# Minibinder against an ArsR family regulator from Roseicella aquatilis

The most distinctive residue of this site is an arginine. It stands on a helix of the target among leucines, valines and a methionine, so a binder has to satisfy a positive charge and cover a greasy surface at once. The target is an ArsR family transcriptional regulator from Roseicella aquatilis; proteins of this family are typically DNA-binding repressors. The binder is a minibinder of 65 residues with three helices. Every structure and every outcome described here was computed, and none was measured.

Target sequence: MDPKATVSALGALAHEHRLTAYRLLVEAGPDGLPAGAIAERLGTPPSTLTFHLQQLLQAGLVTQRRVSRQIIYAMVPAAMNGLVAYLTENCCGRDTGCGPACEPVALPAACKTSAA

Starting design: SSYKEEIRKLLAESNDKVAKHFRKIGKVMKEGKSAEEILKIIEDPEFQKALIEFDKNLQAYIAAQ

The two are predicted to dock like this:
Amino acid sequence: MDPKATVSALGALAHEHRLTAYRLLVEAGPDGLPAGAIAERLGTPPSTLTFHLQQLLQAGLVTQRRVSRQIIYAMVPAAMNGLVAYLTENCCGRDTGCGPACEPVALPAACKTSAA
Amino acid sequence: SSYKEEIRKLLAESNDKVAKHFRKIGKVMKEGKSAEEILKIIEDPEFQKALIEFDKNLQAYIAAQ
Repeated sequence: MDPKATVSALGALAHEHRLTAYRLLVEAGPDGLPAGAIAERLGTPPSTLTFHLQQLLQAGLVTQRRVSRQIIYAMVPAAMNGLVAYLTENCCGRDTGCGPACEPVALPAACKTSAA
Repeated sequence: SSYKEEIRKLLAESNDKVAKHFRKIGKVMKEGKSAEEILKIIEDPEFQKALIEFDKNLQAYIAAQ
């Protein structure tokens, strides 16, 4: 996941309504949920939910598909995996390092990243 | 099966942990604070650990479906 996509995903998740909707979709698994079911469980107006789901969609964190007269939203596992990999890759934000090989020296040298 | 339910429970628990940190990021963004404040939240060892656990549980959950 590139830096621009990472910032977009963080922004999309860093909102209470969007985060709550995303968490429901994580637990729903690959089959996802209809937009109406998400709105009902969140207790939010459908138009407000649609706005937030569009933000998650634009960030690549969810997909949508039409089934009959419903729009089904599902989380994209690869997108979350890529986000986590980027946020935790060679990061020395921990006490001693970002992984088993991370050295305690200068942060850029100890947390080399050439892939994301 | 009980394996599928066990993974769902682990996923839900790790989902709650990462959500706490995403809420902190959202608050910082809403307040218009610097990218450095966001990076401090991301680099928190507790968040790093929660992210790794969440991703592991998510992959296991998807594979079990």

The arginine is the target's Arg23. In the starting model, the binder's first helix met it with Asn15 and Asp16, the latter through a salt bridge, while the binder's own Arg23 brought a like charge close to it. Further along that helix, Phe22 lay on the target's Leu10, Leu13 and Leu19. The binder's third helix covered a second greasy patch, with Leu51 against the target's Val84, Leu87 and Thr88. Each mutant below was compared with the running best at that point.

## D55R

Asp55, on the binder's third helix, hydrogen-bonded to the target's Asn81 and packed against Asn81 and Val84. The edit reversed its charge and lengthened the side chain. It was disfavored by the calculation, and the starting design remained the running best. Arg55 kept the hydrogen bond to Asn81 and even reached the target's Ala85, so lost contacts don't explain the result. The added bulk or the positive charge may have been unwelcome there.

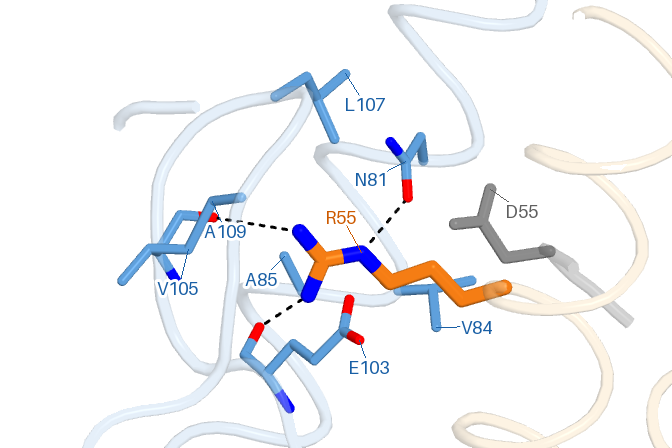
Close-up of D55R, with the old side chain in gray, the new one in orange and the target's Asn81, Val84, Ala85, Glu103, Val105, Leu107 and Ala109 in blue. Dashes in these pictures mark polar contacts in a single prediction; the text goes by what most predictions agree on, which may be fewer bonds.

## K49R + L51I + Q59K

All three edits fell on the third helix. Lys49 had no lasting contact with the target, Leu51 packed against the target's Val84, Leu87 and Thr88, and Gln59 only grazed its Asn81. The combination was predicted to be severely damaging, and the running best was unchanged. The model no longer settled on a reliable arrangement, so there were no new contacts to read. Leu51 had the most to lose, and a branched isoleucine may fit its patch less well, but the three edits were not separated.

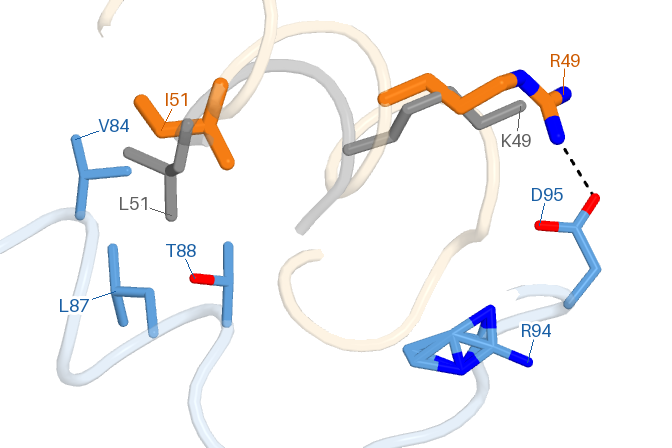
Close-up of L51I and K49R, with the target's Val84, Leu87, Thr88, Arg94 and Asp95.

## P45Q

Pro45, at the beginning of the third helix, made no lasting contact with the target. The edit put a longer, polar side chain in its place. It was predicted to be tolerated, with no real change either way, and was not carried forward. Gln45 came only lightly near the target's Gly97 and Gly99, which fits a position at the margin of the interface.

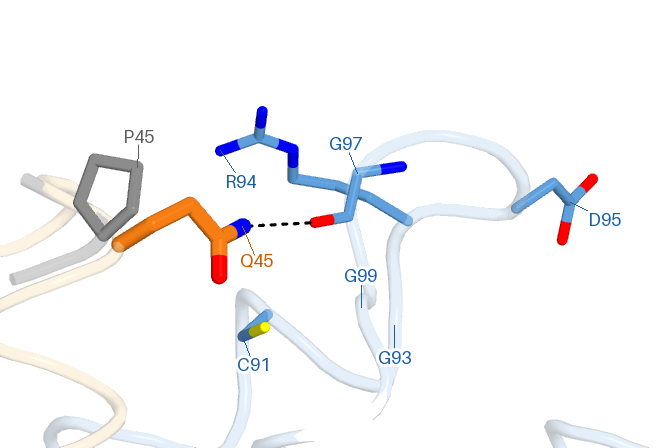
Close-up of P45Q, with the target's Cys91, Gly93, Arg94, Asp95, Gly97 and Gly99.

## R8K + L11Q + Q65V

Two edits sat on the first helix and one at the binder's C-terminal end. Arg8 lightly touched the target's Glu27, Leu11 packed on its Val26, and Gln65 lay against its Pro30. The modelled interface deteriorated sharply, and the edits were dropped. No dependable pose came out of the prediction. L11Q set a polar group against a valine, a plausible contributor, though this mutant alone could not assign the blame.

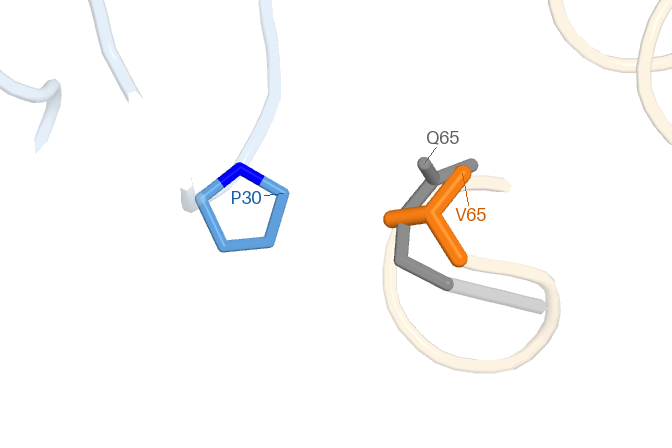
Close-up of Q65V, laid onto the earlier design's pose, with the target's Pro30.

## N15W

Asn15, on the first helix, hydrogen-bonded to the target's Arg23, through both its side chain and its backbone, and packed against it. The edit exchanged this small polar residue for a large aromatic one. It was predicted to be advantageous, and the mutant became the running best. Trp15 packed on the target's Leu13, Leu19, Tyr22, Arg23 and Met80 and hydrogen-bonded to the backbone of Leu19. The binder's Arg23 was also no longer close to the target's Arg23. The likely reason is size: a broad aromatic side chain covered greasy surface that asparagine could not.

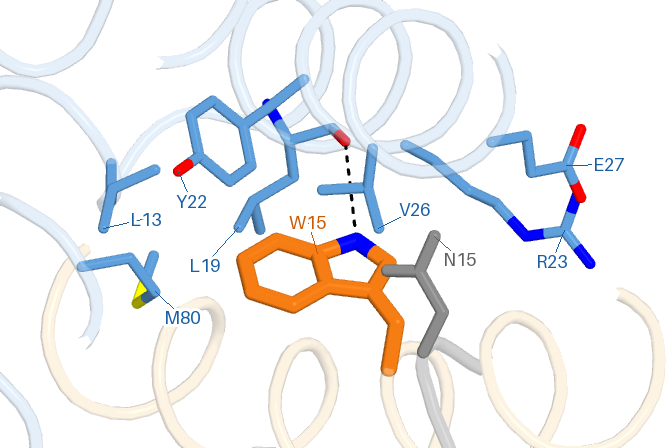
Close-up of N15W, with the target's Leu13, Leu19, Tyr22, Arg23, Val26, Glu27 and Met80.

## Q48L

Gln48, on the third helix, hydrogen-bonded to the backbone of the target's Leu87 and packed on Thr88 and Cys91. The edit removed its polar group. The calculation saw practically no difference, and the running best kept its glutamine. Leu48 packed on the target's Leu87 and Cys91, while the binder's Met29 and Ile42 each lost a contact with a target leucine. Greasy contact probably made up for the missing hydrogen bond.

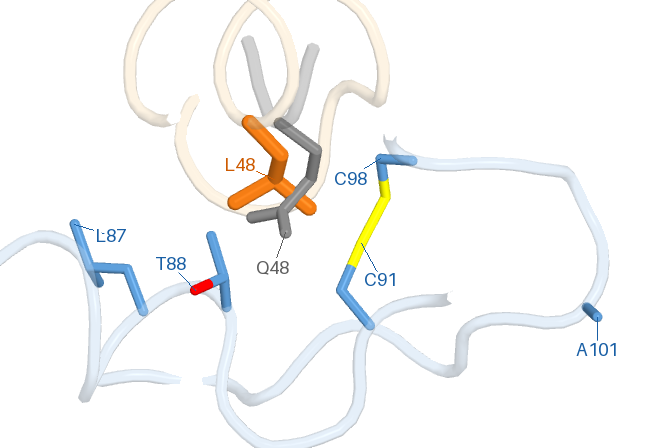
Close-up of Q48L, with the target's Leu87, Thr88, Cys91, Cys98 and Ala101.

## L51K

Leu51 was edited again, this time alone. It still packed on the target's Val84, Leu87 and Thr88, and the edit gave it a long, charged side chain. The modelled interface deteriorated, and leucine was retained. Lys51 hydrogen-bonded to the backbone of the target's Leu87 but lost the packing, and Gln48 gave up its own hydrogen bond to that backbone. A charged side chain was probably a poor substitute for a greasy one on this patch.

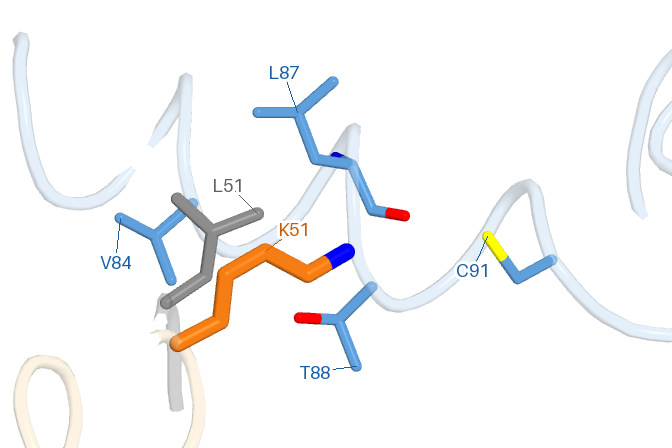
Close-up of L51K, with the target's Val84, Leu87, Thr88 and Cys91.

## A12L + D16M + I52V

On the first helix, Ala12 packed on the target's Glu27, and Asp16 held a salt bridge with its Arg23. On the third, Ile52 just grazed the target's Thr88. The combination was disfavored by the calculation and was not kept. Leu12 stayed on Glu27 and Val52 behaved like the old isoleucine, but Met16 hardly met Arg23, and Trp15 lost its contact with the target's Leu13. Loss of the charge pair is the likeliest reason, although A12L may have contributed.

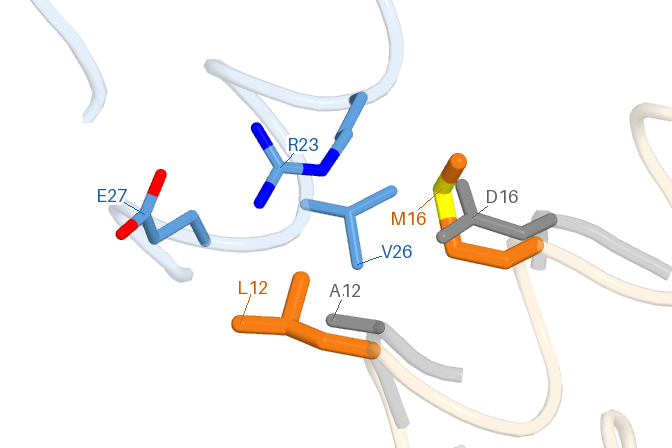
Close-up of A12L and D16M, with the target's Arg23, Val26 and Glu27.

## V18P

Val18 sits on the first helix and had no lasting contact with the target. The edit placed a proline in the middle of that helix. It was predicted to be tolerated, ranking level with the running best, which did not change. Pro18 made no lasting contact either, in keeping with a position facing away from the target. Proline usually disturbs helices, so this neutral result is weak evidence that the binder would still fold well.

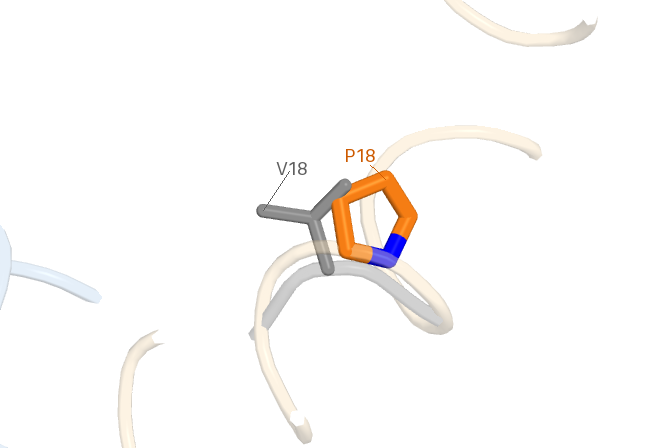
Close-up of V18P, where no target residue is close enough to be drawn.

## F22Y + R23A + I52K

Phe22 packed on the target's Leu10, Leu13, Leu19 and Leu87. Its neighbor, the binder's Arg23, had a salt bridge with the target's Glu16, and Ile52 on the third helix grazed Thr88. Together the edits were favored by the calculation, and all three were carried forward. Tyr22 kept the same four leucines, Ala23 gave up the salt bridge and only brushed the target's Leu19, and Lys52 still grazed Thr88. Elsewhere, Arg8 gained a hydrogen bond to the backbone of the target's Glu27. The contacts don't show which edit brought the gain; lysine may simply suit an exposed position better than isoleucine.

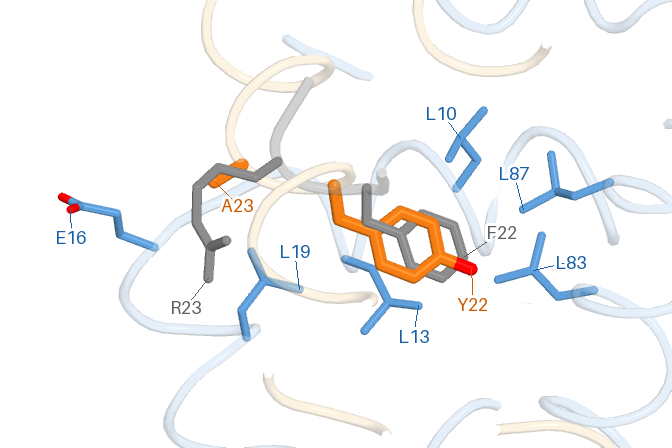
Close-up of F22Y and R23A, with the target's Leu10, Leu13, Glu16, Leu19, Leu83 and Leu87.

## A12H

Ala12 packed on the target's Glu27 from the first helix. The edit enlarged it to a histidine. It was predicted to be severely damaging, and alanine stayed. Yet His12 hydrogen-bonded to the target's Arg23 and packed on both Arg23 and Glu27, so the listed contacts don't explain the drop. Crowding by the larger side chain is one possibility.

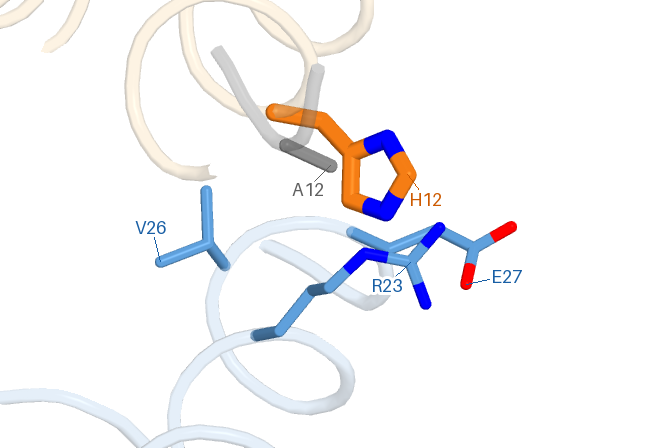
Close-up of A12H, with the target's Arg23, Val26 and Glu27.

## D55S

By this point Asp55 packed on the target's Val84 and no longer hydrogen-bonded to Asn81. The edit shortened it and removed its charge. The outcome was a tie, and aspartate remained in the running best. Ser55 only grazed the target's Asn81 and Val84. The negative charge therefore seems to have mattered little here, which makes bulk or positive charge the better suspect for the earlier D55R result.

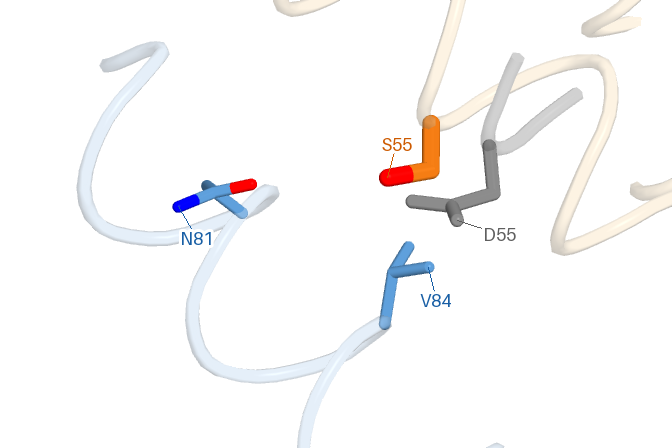
Close-up of D55S, with the target's Asn81 and Val84.

## L11I + L51A + F54R

Leu11 packed on the target's Val26, Leu51 on Val84, Leu87 and Thr88, and Phe54 on Met80 and Val84. The edits changed three greasy anchors on two helices. The modelled interface deteriorated greatly, and none was kept. The prediction gave no trustworthy pose. Shrinking one anchor and charging another probably cost greasy contact, but their shares can't be told apart.

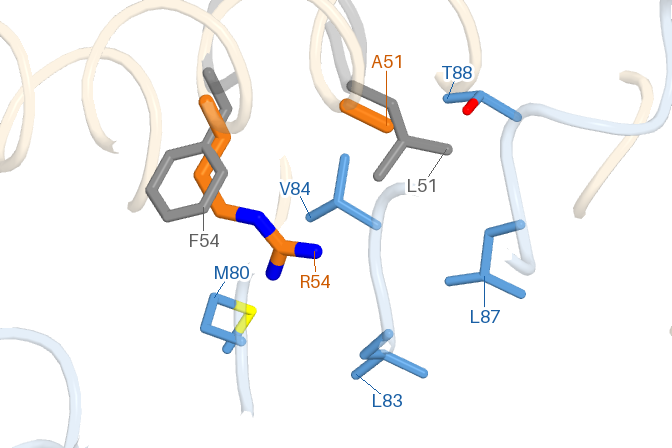
Close-up of L51A and F54R, laid onto the earlier design's pose, with the target's Met80, Leu83, Val84, Leu87 and Thr88.

## Y22F

Tyr22 packed on the target's Leu10, Leu13, Leu19 and Leu87. This edit took away only its hydroxyl group, restoring the original phenylalanine. It was predicted to be advantageous, and the mutant became the running best, with R23A and I52K still in place. Phe22 kept those four contacts and added the target's Leu83. A purely greasy ring probably suits a ring of leucines better. The result also suggests that the gain from F22Y + R23A + I52K did not come from tyrosine.

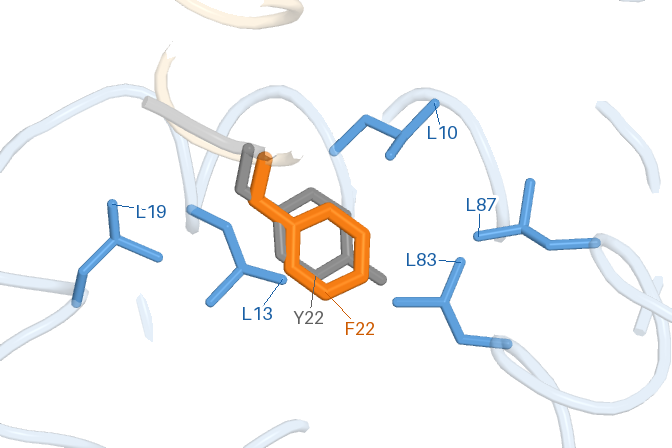
Close-up of Y22F, with the target's Leu10, Leu13, Leu19, Leu83 and Leu87.

## I25R + L51V + I62V

Ile25, on the first helix, packed on the target's Leu10. On the third, Leu51 covered Val84, Leu87 and Thr88, and Ile62 lay on Pro77 and Asn81. The combination was strongly disfavored by the calculation, and the running best stood. The binder shifted on the target: Arg25 had no lasting contact, Val51 lost Leu87, Val62 merely grazed Pro77, and Phe22 lost three of its leucines. Charge at position 25 and smaller side chains at the other two probably weakened the greasy contact together.

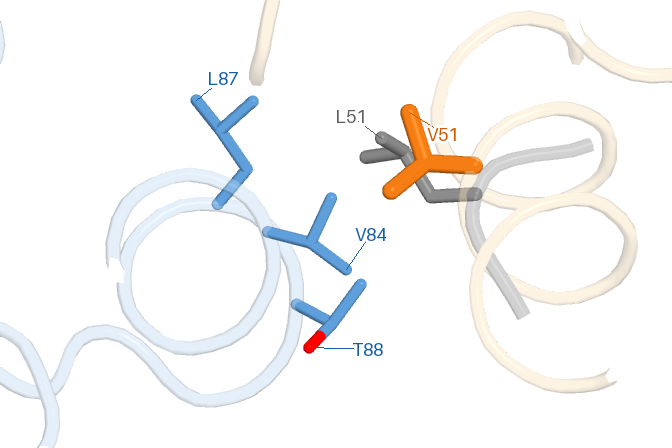
Close-up of L51V, with the target's Val84, Leu87 and Thr88.

## W15F

Trp15 packed on the target's Leu13, Leu19, Tyr22, Arg23 and Met80 and hydrogen-bonded to the backbone of Leu19. The edit kept an aromatic ring but made it smaller. It was predicted to be tolerated, with no clear change, and tryptophan stayed. Phe15 packed on Leu19, Tyr22 and Arg23 only, without the hydrogen bond. An aromatic ring here seems to matter more than that one polar contact.

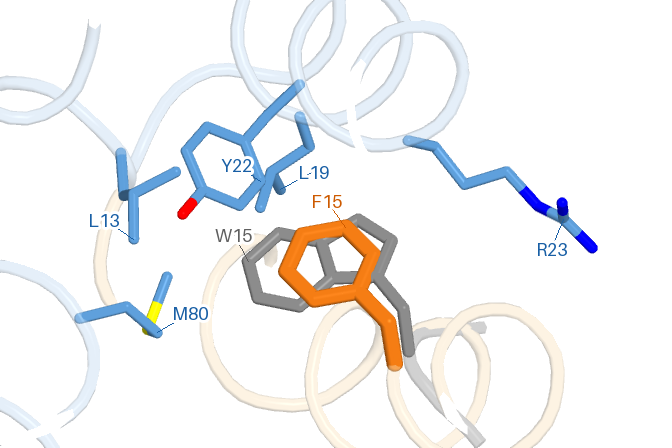
Close-up of W15F, with the target's Leu13, Leu19, Tyr22, Arg23 and Met80.

## R8K

Arg8, near the start of the first helix, hydrogen-bonded to the backbone of the target's Glu27. The edit, now tested alone, kept the positive charge but changed the group that carries it. It was predicted to be severely damaging, and arginine stayed. Lys8 only skimmed the target's Glu27, Ala28 and Gly29. Since the charge was the same, the lost hydrogen bond is the likelier reason.

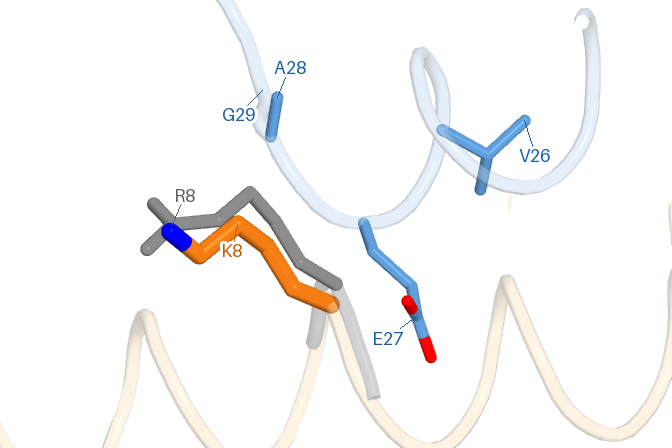
Close-up of R8K, with the target's Val26, Glu27, Ala28 and Gly29.

## The best design

The best design overall was the Y22F mutant, which differed from the start by N15W + R23A + I52K and was predicted to be far better than it.

Final design: SSYKEEIRKLLAESWDKVAKHFAKIGKVMKEGKSAEEILKIIEDPEFQKALKEFDKNLQAYIAAQ

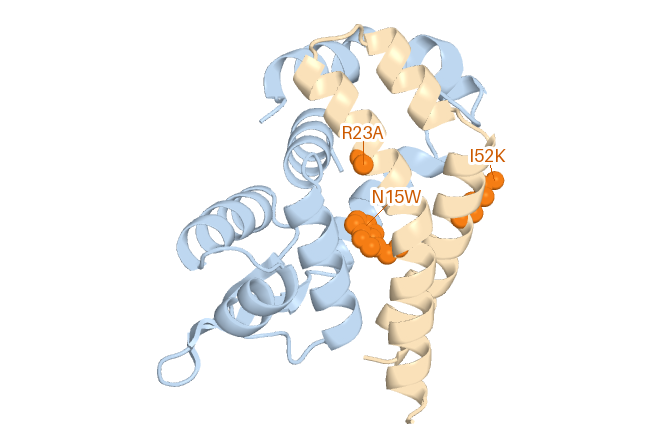
The whole final complex, with the target in pale blue, the binder in pale orange and the side chains that differ from the start as orange spheres.

## What this target wants from a binder

The predictions favor a greasy first helix with a few well-placed polar contacts. Position 22 should carry phenylalanine, to sit among the target's Leu10, Leu13, Leu19, Leu83 and Leu87; tyrosine ranked lower. Position 15 wants an aromatic side chain beside the target's Arg23, and tryptophan and phenylalanine ranked alike. Arginine is favored at position 8, where lysine alone was costly. Asp16 is worth keeping for its salt bridge with the target's Arg23, though its loss was only tested alongside other edits.

On the third helix, leucine is the choice for position 51, against the target's Val84, Leu87 and Thr88. Lysine did worse there by itself, and isoleucine, alanine and valine all appeared in mutants that fell far behind, though always with other edits. Leu11, Ile25, Phe54 and Ile62 are best left greasy, with the same reservation.

What to avoid is a larger side chain at position 12, where histidine was harmful alone and leucine was part of a losing set, and arginine at position 55, where serine was harmless. Positions 18, 45 and 48 tolerated their single edits, so they offer freedom more than gain. R23A + I52K came with an improvement, but how much each contributed remains open.